Fitting a minibinder to the helical face of AcnR

A helical surface rich in alanine and glycine offers a binder few large side chains to grip. The site here combines such a surface with bulkier nonpolar residues and scattered charges, posing the problem of where to pack carbon and where to place polar groups. The target is the HTH-type transcriptional repressor AcnR from Acidipropionibacterium. All structures and binding outcomes here are computed, not measured.

Target sequence: MQIATHPDSAESTAGPVRDDAPGAASPADAPDAPLPGRRSHDSVRAKILEAAAANFEEFGYAGTNLRKIASDAGFTKGAVYSNFGSKPDLFCQVATERMSGAGADVFASLTPVLASAADRHELVVGLGRALTQSLLGYTAWELIIAEFRGLARTDPQVAAGYTALSRERIDRLIELLATSPLLAELADPDLRSLAAGALGLLNVMAVDHIAAPEVYTEAFITEIVTHAVEGLIR

Starting binder, 77 residues: MSLEEKFEKMKKQAELLSKAVKAFFPNKGKLVKLIVKDKEGNEIPIELNFNSDKPDPYFDKAVESAKEFLKIYAKKL

Predicted complex (target, then binder):
């Protein structure tokens, strides 16, 4: 799909222009930004991010174009490029923001398990349940991220963006798992394999849960993830 | 276990939780102080130091989860 894989570089900049700062930037409103107007620059970025999120959620990655995002936000396509650089970079920032709730839910769901588990079995079962329940709440975005990932072979900016997203998700889960007293007692815990393996499996199964929910029920996914977690804890 | 050893374990655990919260919310933070009690009723002061003070309900949820972790962990000491 040409629009989804390319920035709309040939489009007119005739979209509405918003300038909330009459004539001069205020020091009290000082965002750290490359655009004019400190407060209006933060407002511009926030409005673009919100419009982008709505577009990605409605049309997917391929179906979203920067001209429509700019128009929906009340700015030009040039303003979008100035603030975000490219469609892949904009997508990654939107995905990170929209998945903040998933991150908080993972953190809240795992911490009781990590704090309370008395043995390996309780840890494995608790992690399997908590990880599955947390991530199945965000399956719509997992589908869009899977579409984005599929373009990495032919688009280096997508490949770089997905690499950064993957690294962030794995690294933060590693840091949370490292809080487990039980895992800390292992002679050679491979938290990277545990985090990457669990996330990789759940990313696939979240999409399968959407596509074939009668086959990939939450209970079935929990069972599979629990077995995978068990095998990944040495 | 001596009280000094409990203080060190709680400090190390708080550092791990602070690191985990920072990994999930790298641009958020605040200084959080709390007192937890071990199973014998000893009060153990804890400090959690994060990067930023801007409000964020998702960050606040993670901080509360970290506090609950420390309360549970202290009772095991």
């Amino acid at each position: 799909m040409q629009i989804a894989t390319h920035p709309d570089s040939a489009e007119s900049t005739a979209g509405p222009v918003r300038d909330d700062a009459p004539g001069a930037a205020s020091p009290a409103d000082a965002p750290d930004a490359p655009l004019p107007g400190r407060r209006s620059h933060d407002s511009v970025r926030a409005k673009i991010l919100e419009a982008a999120a709505a577009n990605f959620e409605e049309f997917g990655y391929a179906g979203t174009n920067l001209r429509k995002i700019a128009s929906d936000a009340g700015f030009t396509k040039g303003a979008v490029y100035s603030n975000f650089g490219s469609k892949p970079d904009l997508f990654c920032q939107v995905a990170t923001e929209r998945m903040s709730g998933a991150g908080a839910d993972v953190f809240a769901s795992l911490t009781p398990v990590l704090a309370s588990a008395a043995d390996r079995h309780e840890l494995v079962v608790g992690l399997g349940r908590a990880l599955t329940q947390s991530l199945l709440g965000y399956t719509a975005w997992e589908l869009i991220i899977a579409e984005f990932r599929g373009l990495a072979r032919t688009d280096p900016q997508v490949a770089a963006g997905y690499t950064a997203l993957s690294r962030e998700r794995i690294d933060r889960l590693i840091e949370l798992l490292a809080t487990s007293p039980l895992l800390a007692e292992l002679a050679d815990p491979d938290l990277r394999s545990l985090a990457a393996g669990a996330l990789g499996l759940l990313n696939v199964m979240a999409v399968d849960h959407i596509a074939a929910p009668e086959v990939y029920t939450e209970a079935f996914i929990t069972e599979i993830v629990t077995h995978a977690v068990e095998g990944l804890i040495r | 276990m001596s009280l000094e050893e409990k203080f060190e374990k709680m400090k190390k655990q708080a550092e791990l939780l602070s690191k985990a919260v920072k990994a999930f919310f790298p641009n958020k933070g605040k200084l959080v102080k709390l007192i937890v009690k071990d199973k014998e009723g000893n009060e153990i002061p804890i400090e959690l130091n994060f990067n930023s003070d801007k409000p964020d309900p998702y960050f606040d949820k993670a901080v509360e989860s970290a506090k609950e972790f420390l309360k549970i962990y202290a009772k095991k000491l």

The binder lays two helices against the target. Each step mutates the reference, meaning the best design so far. Mutated residues always belong to the binder, and the residues they contact belong to the target.

1. Lysine 19 to alanine, alanine 23 to leucine, lysine 61 to tyrosine and lysine 76 to serine come together. Lys19 and Lys61 form salt bridges with Glu175 and Asp105, Ala23 touches Arg172 and Glu175, and Lys76 hydrogen-bonds to target backbone. The set is predicted to hinder binding severely. No reliable complex emerges; lost charge pairing may contribute, but no mutation is isolated.

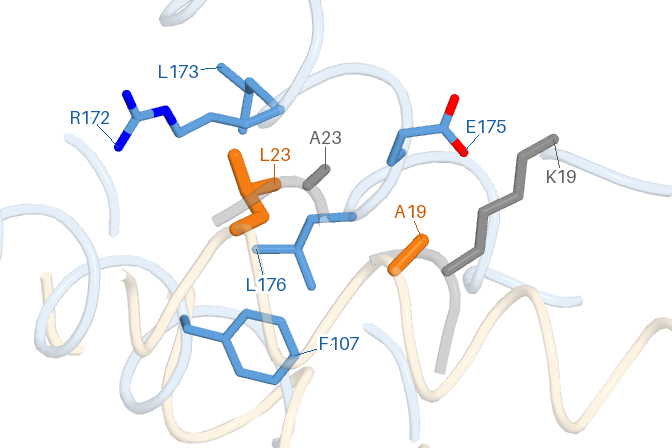
Alanine 23 to leucine and lysine 19 to alanine, overlaid on the earlier pose near Arg172 and Glu175, with old side chains gray, new ones orange and target residues blue. Each close-up shows one of several predicted models, with close polar atoms joined by dashes; the discussion ignores those that don't recur across predictions.

2. Phenylalanine 69 to glutamine replaces a ring lying against Thr111, Leu114, Ala115 and Thr179. This yields a much looser predicted binder. Gln69 touches Thr111, Pro112 and Ala115 but misses Leu114 and Thr179, suggesting that a flexible amide cannot replace the ring's broad nonpolar cover.

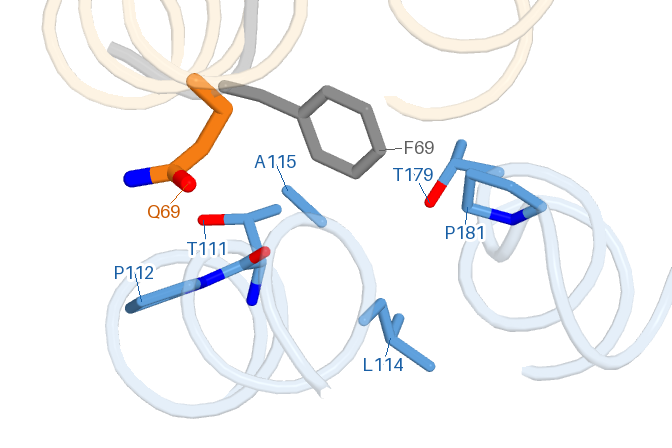
Phenylalanine 69 to glutamine, with target Thr111, Leu114, Ala115 and Thr179.

3. Leucine 17 to histidine changes a residue packed against Thr179. The computed consequence for complex formation is a large loss. The model finds no convincing placement, perhaps because a polar ring suits this spot poorly.

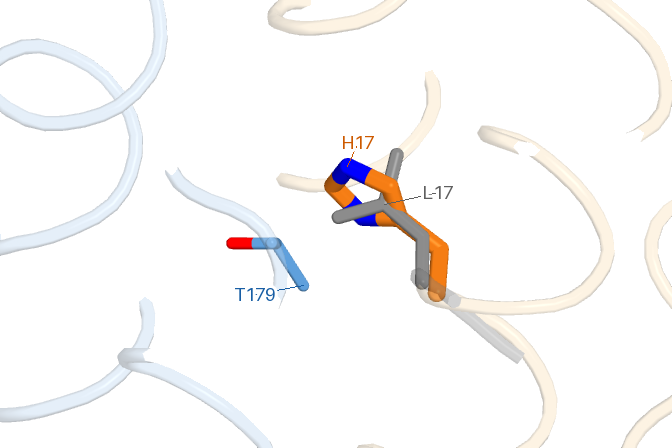
Leucine 17 to histidine, overlaid on the earlier pose beside target Thr179.

4. This step combines leucine 17 to isoleucine, alanine 23 to tyrosine, alanine 66 to leucine and tyrosine 73 to tryptophan. The originals respectively touch Thr179, meet Arg172 and Glu175, graze Phe107 and rest on Pro181. The predicted verdict is strongly destabilizing for binding. Ile17 adds Phe107, Tyr23 trades Arg172 for Asp171, and the other two keep their partners. Added bulk may disturb the fit, though the culprit is unknown.

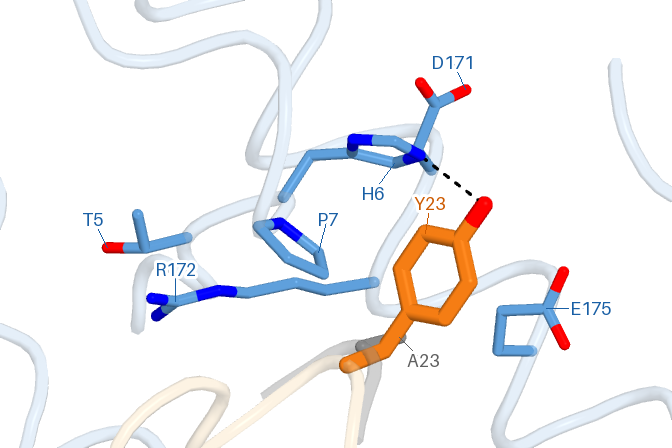
Alanine 23 to tyrosine, with target Asp171, Arg172 and Glu175.

5. Phenylalanine 25 to glycine, tyrosine 58 to leucine, phenylalanine 69 to isoleucine and tyrosine 73 to glutamine remove rings from Ala104, the Ser100 region, the Leu114 patch and Pro181, respectively. Together they greatly hinder predicted binding. No dependable pose remains. Losing so much aromatic surface is a plausible collective cause.

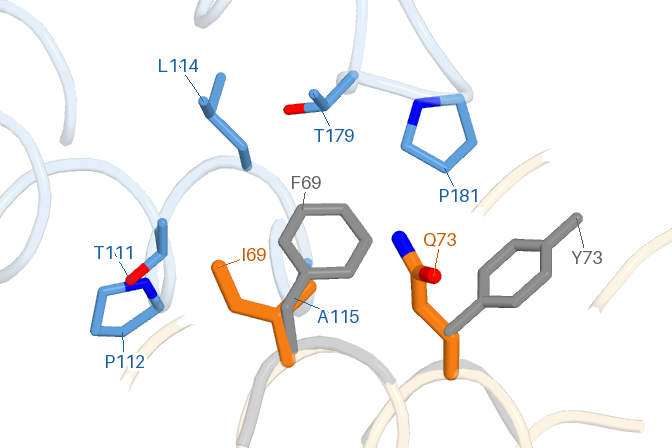
Phenylalanine 69 to isoleucine and tyrosine 73 to glutamine, overlaid on the earlier pose near target Leu114, Thr179 and Pro181.

6. Phenylalanine 24 to leucine shrinks a side chain nestled among Gly103, Val106, Phe107, Arg172 and Leu176. The variant is predicted to bind about as well as the reference, which stays. Leu24 keeps Gly103, Phe107 and Arg172 and gains a backbone hydrogen bond with Ser100. Aromaticity seems dispensable here.

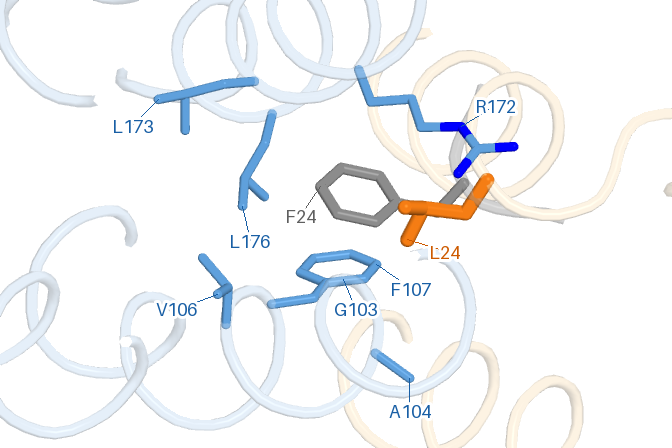
Phenylalanine 24 to leucine, with target Gly103, Phe107, Arg172 and Leu176.

7. Serine 65 to asparagine enlarges a residue touching Phe107 and Thr111. Modelled complex formation shows no real difference. Asn65 keeps both partners and adds Ala108, so there appears to be room for an amide but no reward.

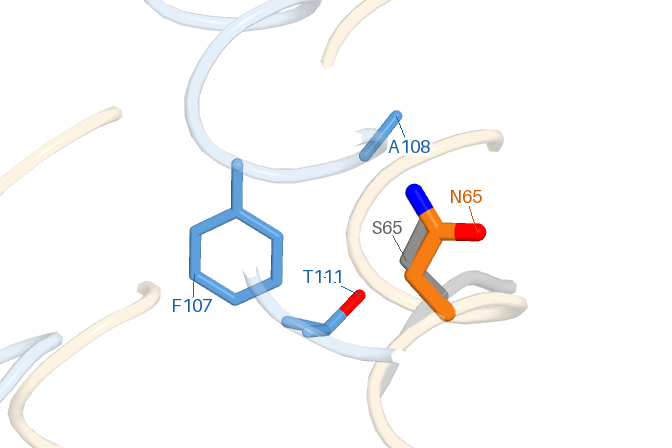
Serine 65 to asparagine, with target Phe107, Ala108 and Thr111.

8. Phenylalanine 24 to glutamate puts a charge where the ring meets Phe107, Arg172 and their neighbours. The computed effect on binding is heavily destabilizing. Glu24 forms a salt bridge with Arg172 but loses Val106 and Leu176. Leucine loses those too without harm, so the likelier cost is stripping water from a carboxylate in nonpolar surroundings.

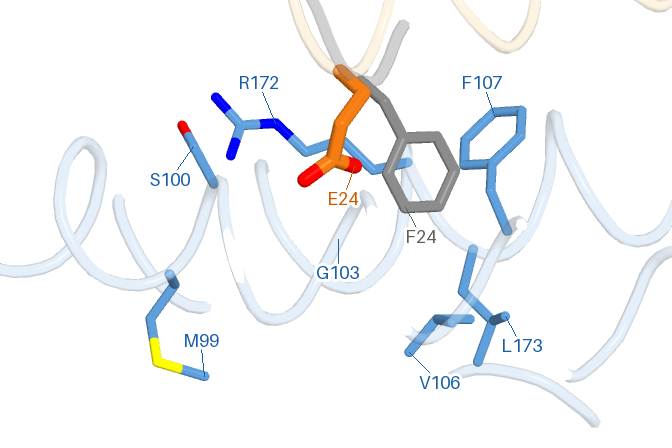
Phenylalanine 24 to glutamate, with target Val106, Phe107 and Arg172.

9. Serine 65 to glutamine again alters the contact with Phe107 and Thr111. For this binder, it is predicted to be binding-neutral. Gln65 gives up both partners to touch Ala108 and hydrogen-bond to its backbone. The position apparently accepts varied polar side chains.

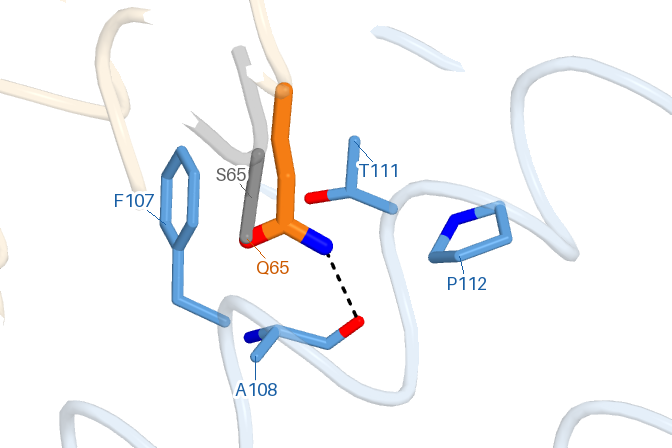
Serine 65 to glutamine, with target Phe107, Ala108 and Thr111.

10. Leucine 17 to tryptophan enlarges the side chain on Thr179. The result is a looser predicted binder. Trp17 also reaches Phe107 and Leu176, but the binder's Ala20 and Phe24 both lose Leu176. The indole may be crowding out its neighbours.

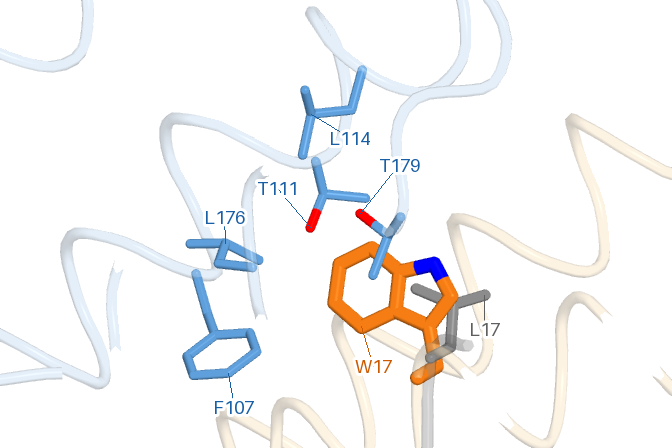
Leucine 17 to tryptophan, with target Phe107, Leu176 and Thr179.

11. Glutamine 13 to phenylalanine, alanine 20 to valine, phenylalanine 24 to leucine and alanine 62 to serine are applied jointly. Gln13 hydrogen-bonds to Thr179's backbone, while the others all touch Phe107. Predicted complex formation suffers a large loss. Phe13 packs against Thr179 and Pro181 without that bond, Leu24 leaves Phe107, and the binder's Lys19 loses its salt bridge. Val20 and Ser62 keep their partners. Leu24 is tolerated alone, which implicates the other mutations or the combination.

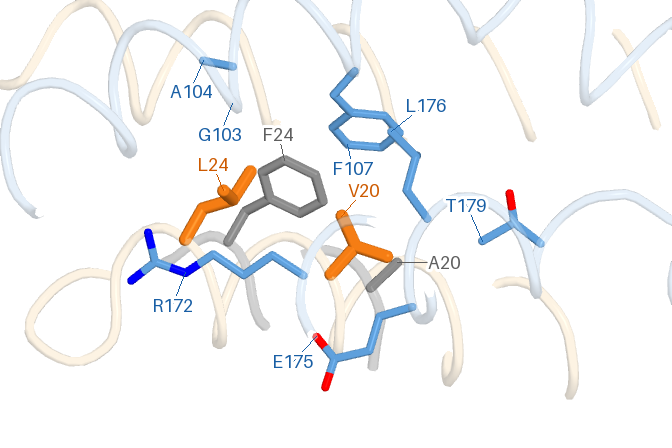
Phenylalanine 24 to leucine and alanine 20 to valine, with target Phe107, Glu175 and Leu176.

12. Leucine 17 to alanine shortens the side chain resting on Thr179. The model rates this destabilizing for binding. Ala17 scarcely reaches Thr179. Taken with histidine and tryptophan, this suggests that the position needs a medium-sized nonpolar group.

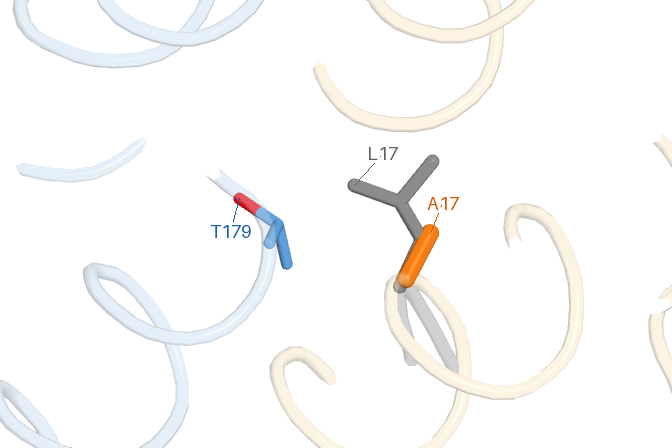
Leucine 17 to alanine, beside target Thr179.

13. Phenylalanine 24 to tryptophan expands the ring lying between Gly103, Phe107, Arg172 and Leu176. It neither helps nor hinders predicted binding appreciably. Trp24 retains most partners, loses Leu176 and hydrogen-bonds to Arg172's backbone. Hydrophobic character seems to matter more here than exact size.

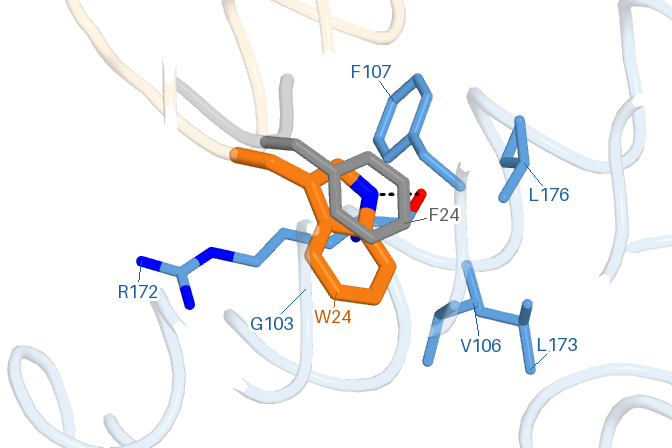
Phenylalanine 24 to tryptophan, with target Gly103, Phe107, Arg172 and Leu176.

14. Alanine 62 to valine adds branching to a residue touching Phe107. This yields a tighter predicted binder, which becomes the reference. Val62 spans Ala104 and Phe107, and the binder's Ser65 gains Ala108. The extra methyl groups probably fill space that alanine leaves open, outweighing some packing lost elsewhere.

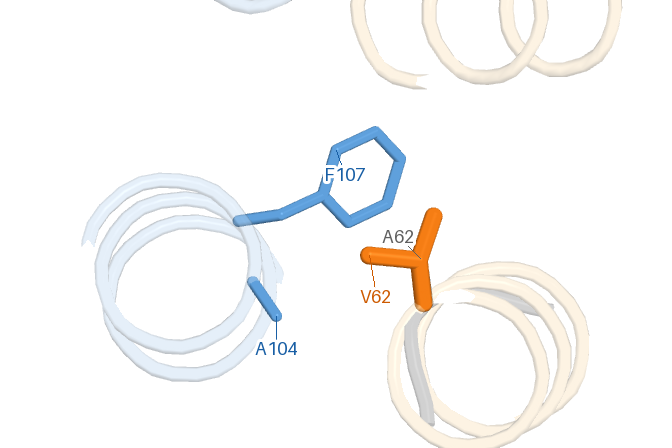
Alanine 62 to valine, with target Ala104 and Phe107.

15. This step joins leucine 17 to isoleucine, lysine 30 to glutamate, tyrosine 58 to asparagine and lysine 76 to arginine. Leu17 touches Thr179, Lys30 has no lasting partner, Tyr58 covers Ser100, Gly101 and Ala104, and Lys76 hydrogen-bonds to the backbone from Ala115 to Ala117. The computed consequence is a gain, and all four enter the reference. Ile17 adds Phe107, Asn58 hydrogen-bonds to Ser100, Arg76 bonds to the backbone of Ser116 and Ala117, and Glu30 makes no consistent contact. Better packing and polar pairing may both contribute, but credit cannot be divided.

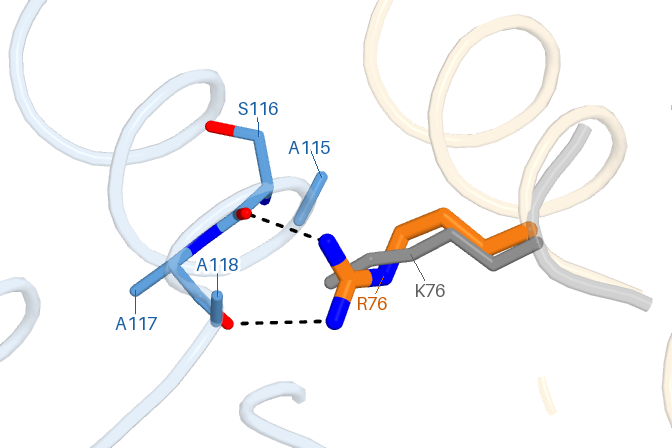
Lysine 76 to arginine, with target Ala115, Ser116, Ala117 and Ala118.

16. Alanine 20 to arginine replaces a methyl group tucked against Phe107, Glu175 and Leu176. The predicted verdict is sharply destabilizing for binding. No credible complex forms. Although Glu175 offers an opposite charge, the space is probably too tight for arginine.

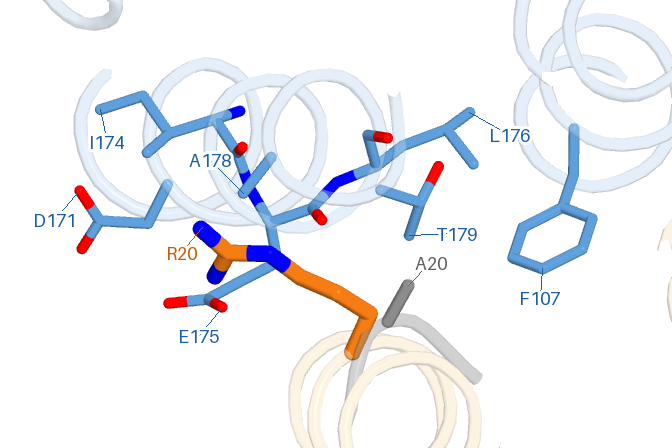
Alanine 20 to arginine, overlaid on the earlier pose near target Phe107, Glu175 and Leu176.

17. Valine 62 to isoleucine extends the side chain on Ala104 and Phe107. The mutation is predicted to be binding-neutral, so valine stays. Ile62 has the same partners, suggesting that valine already fills the useful space.

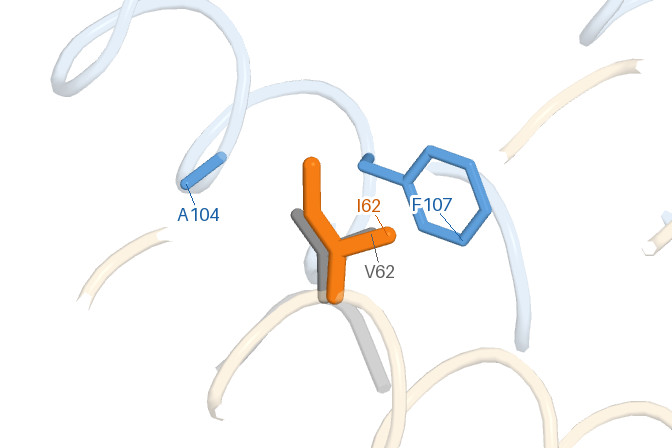
Valine 62 to isoleucine, with target Ala104 and Phe107.

The best design comes from step 15 and carries Ile17, Glu30, Asn58, Val62 and Arg76. It is predicted to bind better than the start, with a confidently modelled interface.

Final binder: MSLEEKFEKMKKQAELISKAVKAFFPNKGELVKLIVKDKEGNEIPIELNFNSDKPDPNFDKVVESAKEFLKIYAKRL

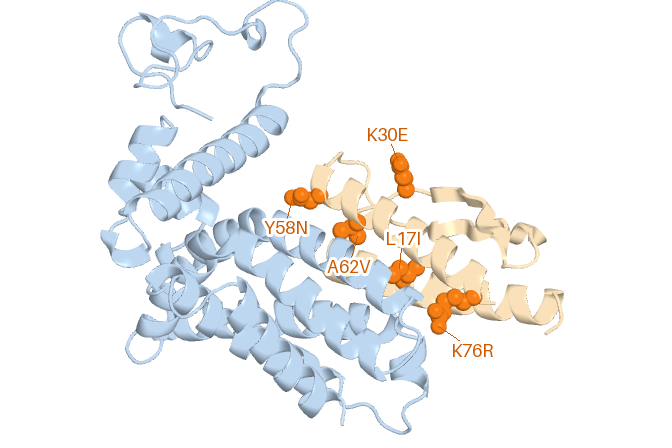
The final complex, with the target pale blue, the binder pale orange and side chains that differ from the start as orange spheres.

The predictions favor a fitted nonpolar core around the target's Phe107, Leu176 and Thr179. On the binder, that means a medium aliphatic residue at 17, a small one at 20, leucine or an aromatic ring at 24, valine or isoleucine at 62, and phenylalanine at 69 reaching the target's Leu114. Position 65 accepts serine or either amide.

Around this core, the favored design pairs binder Lys19 and Lys61 with target Glu175 and Asp105, bonds Asn58 to target Ser100, and directs Gln13 and Arg76 at target backbone, although none of these positions is tested alone. The predictions argue against histidine, tryptophan or alanine at 17, arginine at 20, glutamate at 24 and glutamine at 69. In these models, a new salt bridge or extra contact is a poor trade when it disrupts the nonpolar fit.